Q: An arginine on a helix of the target, a DUF503 domain-containing protein from Bacillota, meets two acids and an aromatic ring from an antibody Fv. What are the sequences?

A: The target: MKHRLGLLSLELHFPLAHSLKDKRAIVKSLIAKIRGRFNVSVAEVGHQEVWQRARIVIAVVSGNALEVEKTFAAITNFVESALAEGTILDATEELF

The starting Fv: VH: QVQLQESGAEVMKPGASVKISCKATGYTFTDYMMEWMKQRPGGGLEYIGEIDPGNGVTYYNEKFKGKATFTADTSSNTAYMQLSSLTSEDSAVYYCARYDNQETYWGQGTTLTVSS VL: DIELTQSPATLSVTPGDSVSLSCRASQSVYSNLHWYQQKSHEPPRLLIKYANTLASGIPSRFSGSGSGTDFTLSINSVETEDFGMYFCGQSSDLPFTFGGGTKLEIK

Numbering runs sequentially along each chain. Every structure and binding outcome here is an in silico prediction, with nothing measured.

Q: How does the Fv sit at first?

A: That arginine, target R37, forms salt bridges with VH E35 and E50 and lies against VL F96. On the same target helix, VH D31 meets S29 and A32, and VH D52 pairs with K33. VL Y30, S92 and D93 gather around target K70. Each round alters the baseline, the best design so far.

Q: Is predicted binding worse or better with VH E50->K/VL S92->N?

A: Far worse, and the model no longer settles on a pose. E50 in CDR-H2 loses the charge that pairs with target R37, and S92 in CDR-L3 gives up a hydroxyl bonded to target K70. Lysine facing arginine plausibly repels, but the two swaps are not separated.

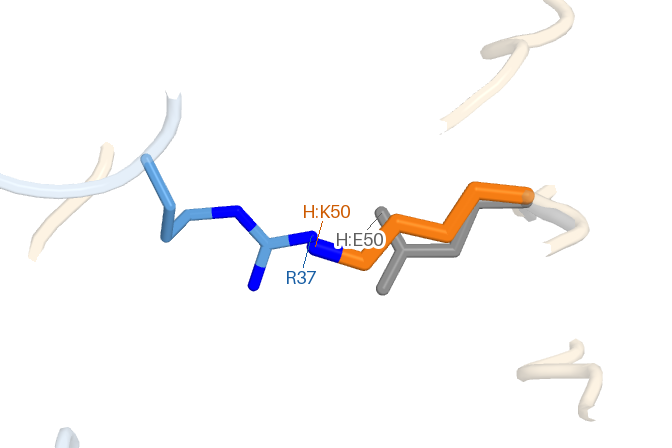
VH E50->K laid onto the baseline pose near target R37, with the old side chain gray, the new one orange and target residues blue. Only one of the repeated predictions is pictured each time, with dashes for its possible hydrogen bonds; the text goes by what most predictions agree on, which may be fewer bonds.

Q: How would VH N55->Y change the binder's engagement with the target?

A: It weakens predicted engagement, leaving the pose uncertain. In the baseline, this CDR-H2 asparagine hydrogen-bonds to the backbone of target A82 and rests against A84. A bulky ring probably cannot replace a small amide so near the main chain.

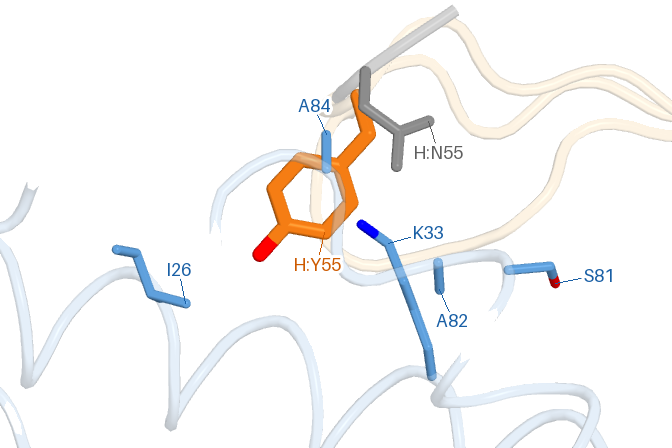
VH N55->Y with target K33, S81, A82 and A84.

Q: In the model, does VH Y99->L/VL D93->G tighten or loosen the complex?

A: It loosens the modelled complex. Tyrosine and leucine at 99, in CDR-H3, both just graze target G36. Glycine at VL 93 loses the aspartate's salt bridge to target K70 and makes no lasting contact. That seems the likelier cause, though neither swap appears alone.

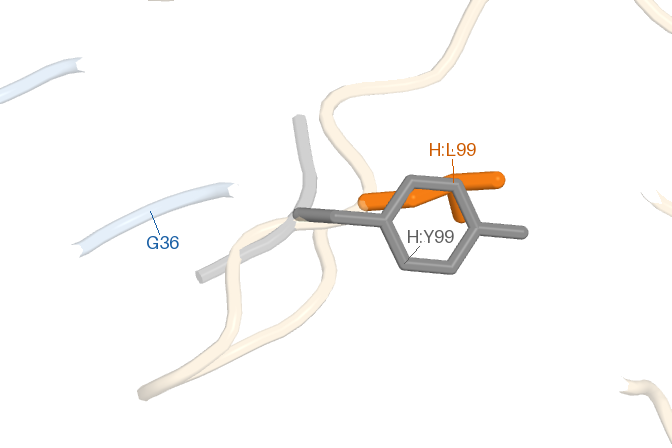
VH Y99->L beside target G36.

Q: Would you expect VL F96->D to help the binder engage?

A: No, it should hinder engagement severely, and no reliable pose emerges. The CDR-L3 phenylalanine lies against target R37. An acid might seem a natural partner, but R37 already has two, and it probably benefits more from a broad ring alongside it.

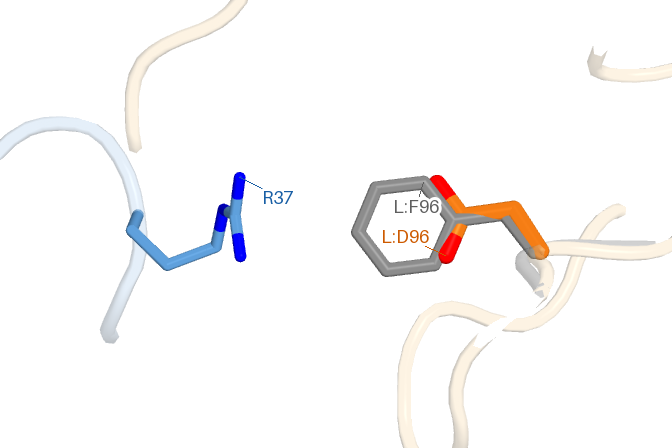
VL F96->D laid onto the baseline pose near target R37.

Q: Is predicted binding preserved with VH D52->Q/VH Y99->W/VL Y50->L/VL S92->W?

A: No, it is greatly reduced, and the Fv cannot be placed with confidence. The swaps remove D52's salt bridge to target K33, the CDR-L2 ring of Y50 against target N39 and S92's hydrogen bond to K70, while enlarging the residue near G36. No single one can be blamed.

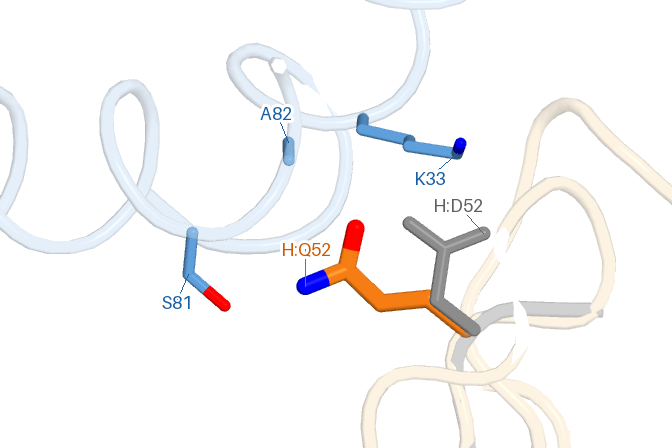
VH D52->Q laid onto the baseline pose near target K33, S81 and A82.

Q: Is binding lost in the model with VH D31->G?

A: Yes, predicted binding declines steeply and the pose becomes doubtful. D31 in CDR-H1 hydrogen-bonds to target S29 and nestles against S29 and A32. Glycine has no side chain to cover that patch and may also make the loop floppier.

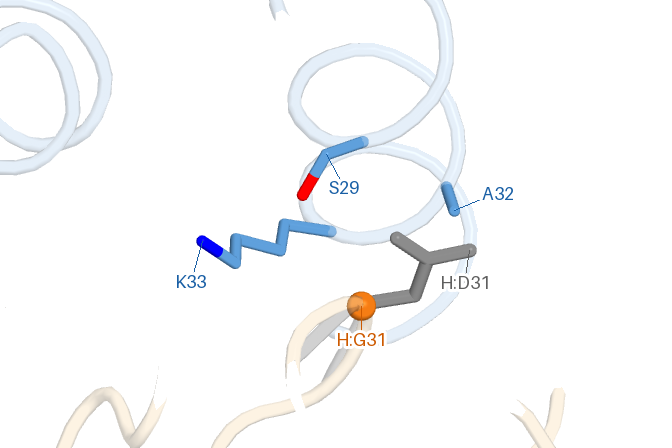
VH D31->G laid onto the baseline pose near target S29, A32 and K33.

Q: Is predicted binding worse or better with VL S92->K?

A: Far worse, with no dependable pose. The serine's hydrogen bond to target K70 goes, and a long cationic side chain arrives beside another. Repulsion is a reasonable inference.

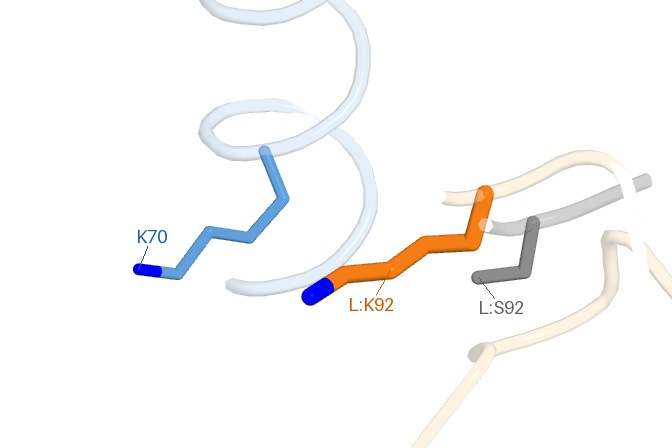
VL S92->K beside target K70.

Q: How would VH D31->Y/VH G54->E change engagement?

A: It strengthens predicted engagement, and this becomes the baseline. Y31 gives up the aspartate's hydrogen bond but spreads across target K28, S29 and A32. In CDR-H2, where glycine made no lasting contact, E54 hydrogen-bonds to S29 and lies along K33 in a salt bridge. VH T30 loses its backbone bond to S29. Wider coverage and a second acid for K33 could both contribute.

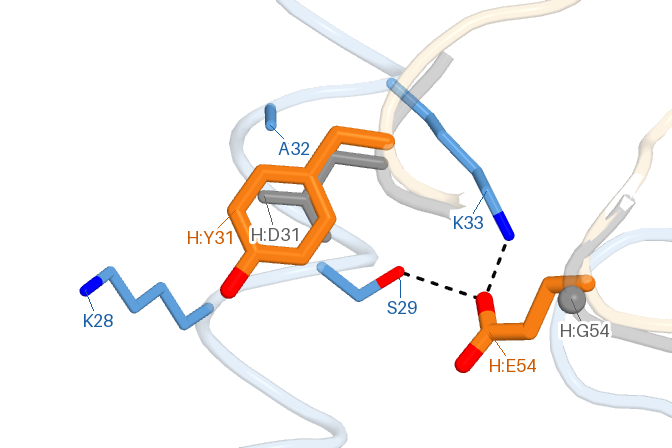
VH D31->Y/VH G54->E with target K28, S29, A32 and K33.

Q: Does VL N32->K tighten or loosen the modelled complex?

A: Neither; it is about unchanged, so the baseline stays. The CDR-L1 asparagine only brushes target E67, whereas lysine reaches a hydrogen bond with target T71. Meanwhile VH T30 loses its backbone bond to K33, which may offset the gain.

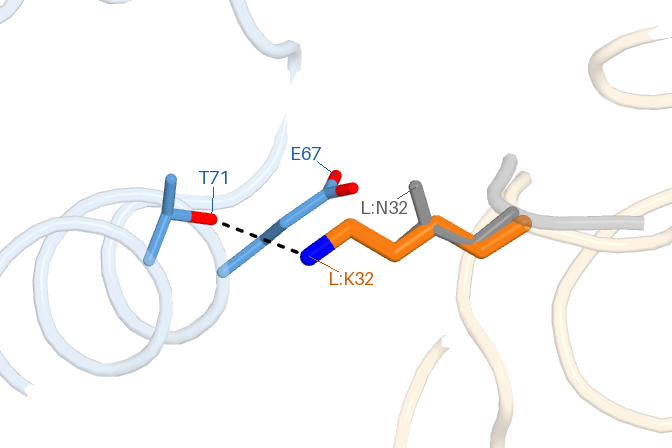
VL N32->K with target E67 and T71.

Q: Would you expect VH E103->Q/VL N32->K/VL S92->D/VL D93->E to help?

A: Yes, it should help, and all four swaps carry forward. D92 turns the serine's hydrogen bond to target K70 into a salt bridge, E93 keeps the bridge that D93 had, and both press against that lysine. K32 meets target E67 and bonds to T71. Position 103 in CDR-H3 has no stable contact either way, and VH T30's bond to K33 goes again. Since K32 alone changes little, the paired acids are a plausible source of the gain, though not an isolated one.

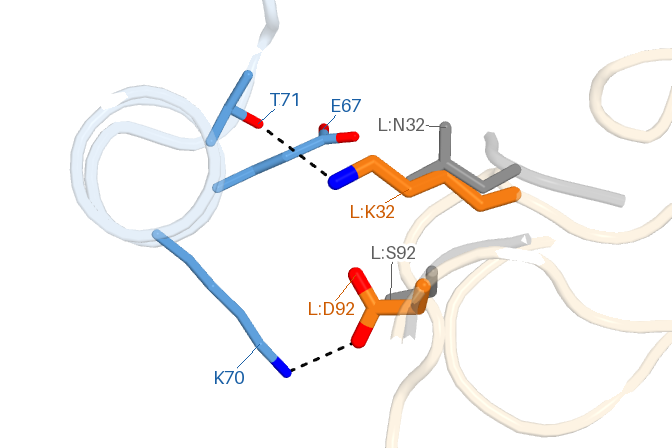
VL N32->K/VL S92->D with target E67, K70 and T71.

Q: Is predicted binding preserved with VH Y99->R?

A: Preserved and improved, making this the baseline. Tyrosine skims target G36 and R37, arginine skims only G36, and VH N101 loses hydrogen bonds to the backbone of target R35, G36 and F38. The contacts do not explain the improvement.

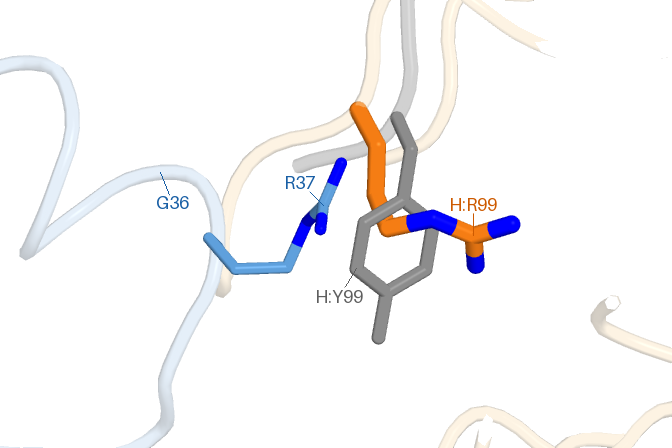
VH Y99->R with target G36 and R37.

Q: Is binding lost in the model with VL S31->G?

A: No, predicted binding is about the same, and the baseline keeps its serine. Either residue at this CDR-L1 position makes only glancing contact with target E67, so the hydroxyl seems to add little.

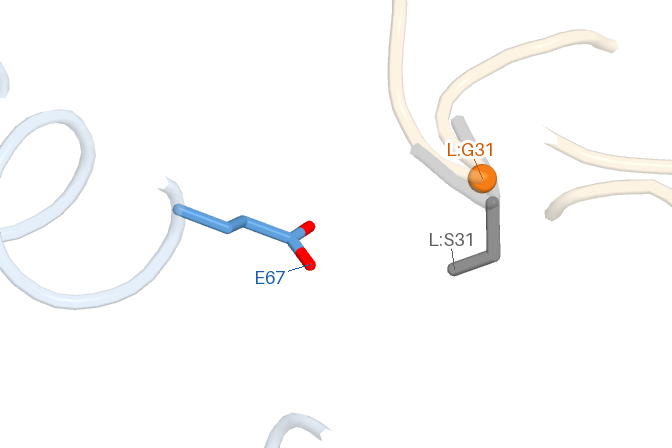
VL S31->G beside target E67.

Q: Is predicted binding worse or better with VL Y30->H/VL K32->H?

A: Far worse. Y30 lies across target N64 and E67, while histidine keeps only E67. H32 just grazes E67 and T71, losing the lysine's hydrogen bond, and VL E93 no longer presses against K70. The shorter side chains probably fall short of the helix, though their effects cannot be separated.

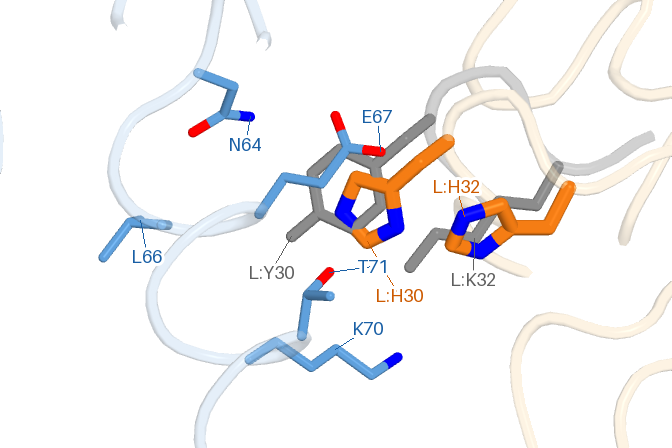
VL Y30->H/VL K32->H with target N64, L66, E67, K70 and T71.

Q: How would VL D92->Q change engagement?

A: It sharply weakens predicted engagement. Glutamine hardly reaches target K70, and both salt bridges vanish, including that of VL E93. VL K32 also slips off E67. New contacts, VL Y30 against K70 and VL S31 bonded to E67, do not compensate. The aspartate appears to organize its neighbours too.

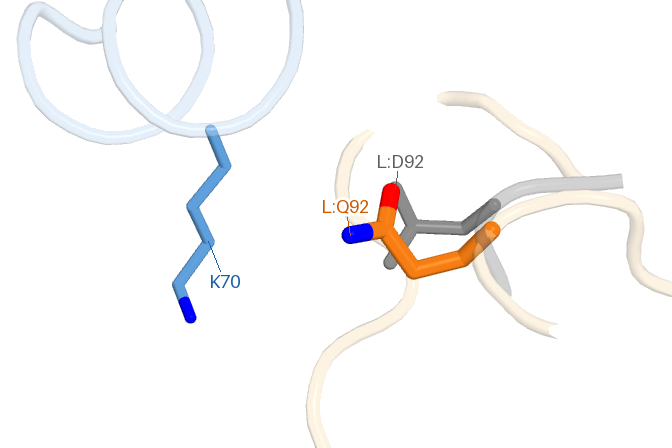
VL D92->Q beside target K70.

Q: Does VL Y30->R tighten or loosen the modelled complex?

A: It loosens it greatly, and the placement becomes unreliable. Arginine could in principle pair with target E67, but it removes the ring covering N64 and E67 and brings positive charge near K70. Together with the histidine variant, this suggests that tyrosine's broad surface matters.

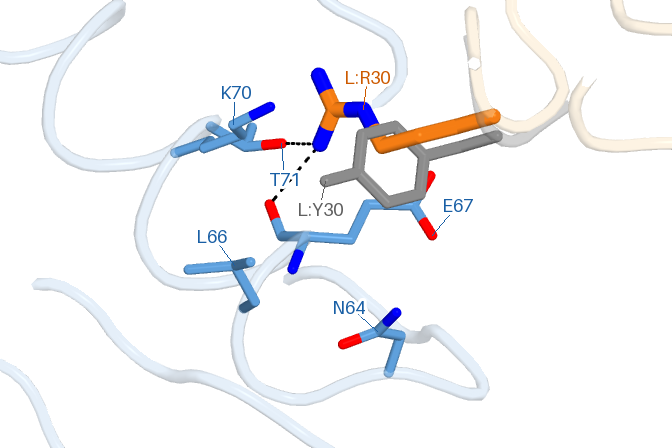
VL Y30->R with target N64, L66, E67, K70 and T71.

Q: Would you expect VH D52->T to help?

A: No, it should hinder engagement badly, with no convincing pose left. D52 lies against target K33 and forms a salt bridge that neutral threonine cannot. VH E54 apparently cannot hold that lysine alone.

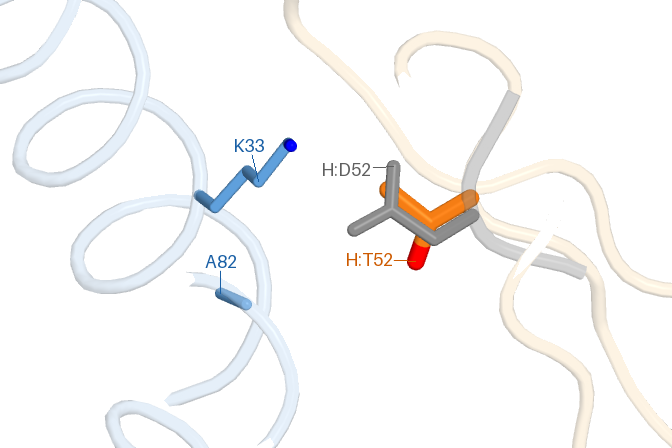
VH D52->T laid onto the baseline pose near target K33 and A82.

Q: Is predicted binding preserved with VL D92->T?

A: No, it is greatly reduced. Threonine loses the salt bridge to target K70 and finds no steady partner. VL E93 and K32 lose their close fit to K70 and E67, and VH N55 loses a bond to the S81 backbone. VL Y30 and S31 gain the same contacts as with glutamine. Both neutral replacements point to the value of the charge in this baseline.

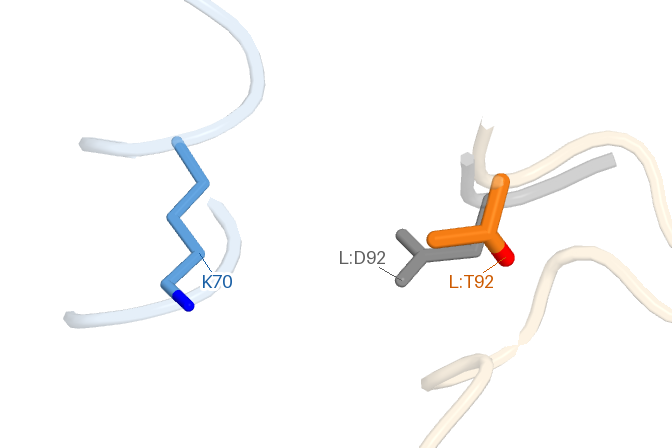
VL D92->T beside target K70.

Q: Which design comes out best?

A: The baseline reached with VH Y99->R. It also carries VH D31->Y/G54->E/E103->Q and VL N32->K/S92->D/D93->E. Its predicted binding is far better than the start's, and its interface is modelled with confidence.

Its sequence: VH: QVQLQESGAEVMKPGASVKISCKATGYTFTYYMMEWMKQRPGGGLEYIGEIDPENGVTYYNEKFKGKATFTADTSSNTAYMQLSSLTSEDSAVYYCARRDNQQTYWGQGTTLTVSS VL: DIELTQSPATLSVTPGDSVSLSCRASQSVYSKLHWYQQKSHEPPRLLIKYANTLASGIPSRFSGSGSGTDFTLSINSVETEDFGMYFCGQSDELPFTFGGGTKLEIK

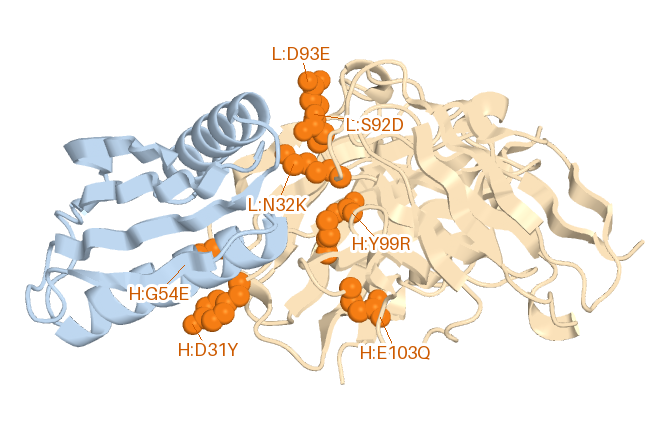
The final complex, with the target pale blue, the binder pale orange and side chains that differ from the start as orange spheres.

Q: What does this target want from a binder?

A: The predictions favor acids around three basic target residues: VH D52 and E54 for K33, VL D92 and E93 for K70, and VH E50 for R37. The evidence is clearest for D52 and D92, where single neutral swaps are very costly.

They also favor aromatic rings, with VL F96 against R37, VL Y30 over N64 and E67, and VH Y31 across K28, S29 and A32, although Y31 appears only together with E54. A small amide at VH 55 suits the backbone of S81 and A82. Arginine is favored at VH 99 for reasons that remain unclear, while VL 31 tolerates glycine.

They disfavor positive charge facing K70 and probably R37, bulk at VH 55, glycine at VH 31, and trading the rings at VL 30 or 96 for charged side chains, even when an opposite charge lies nearby.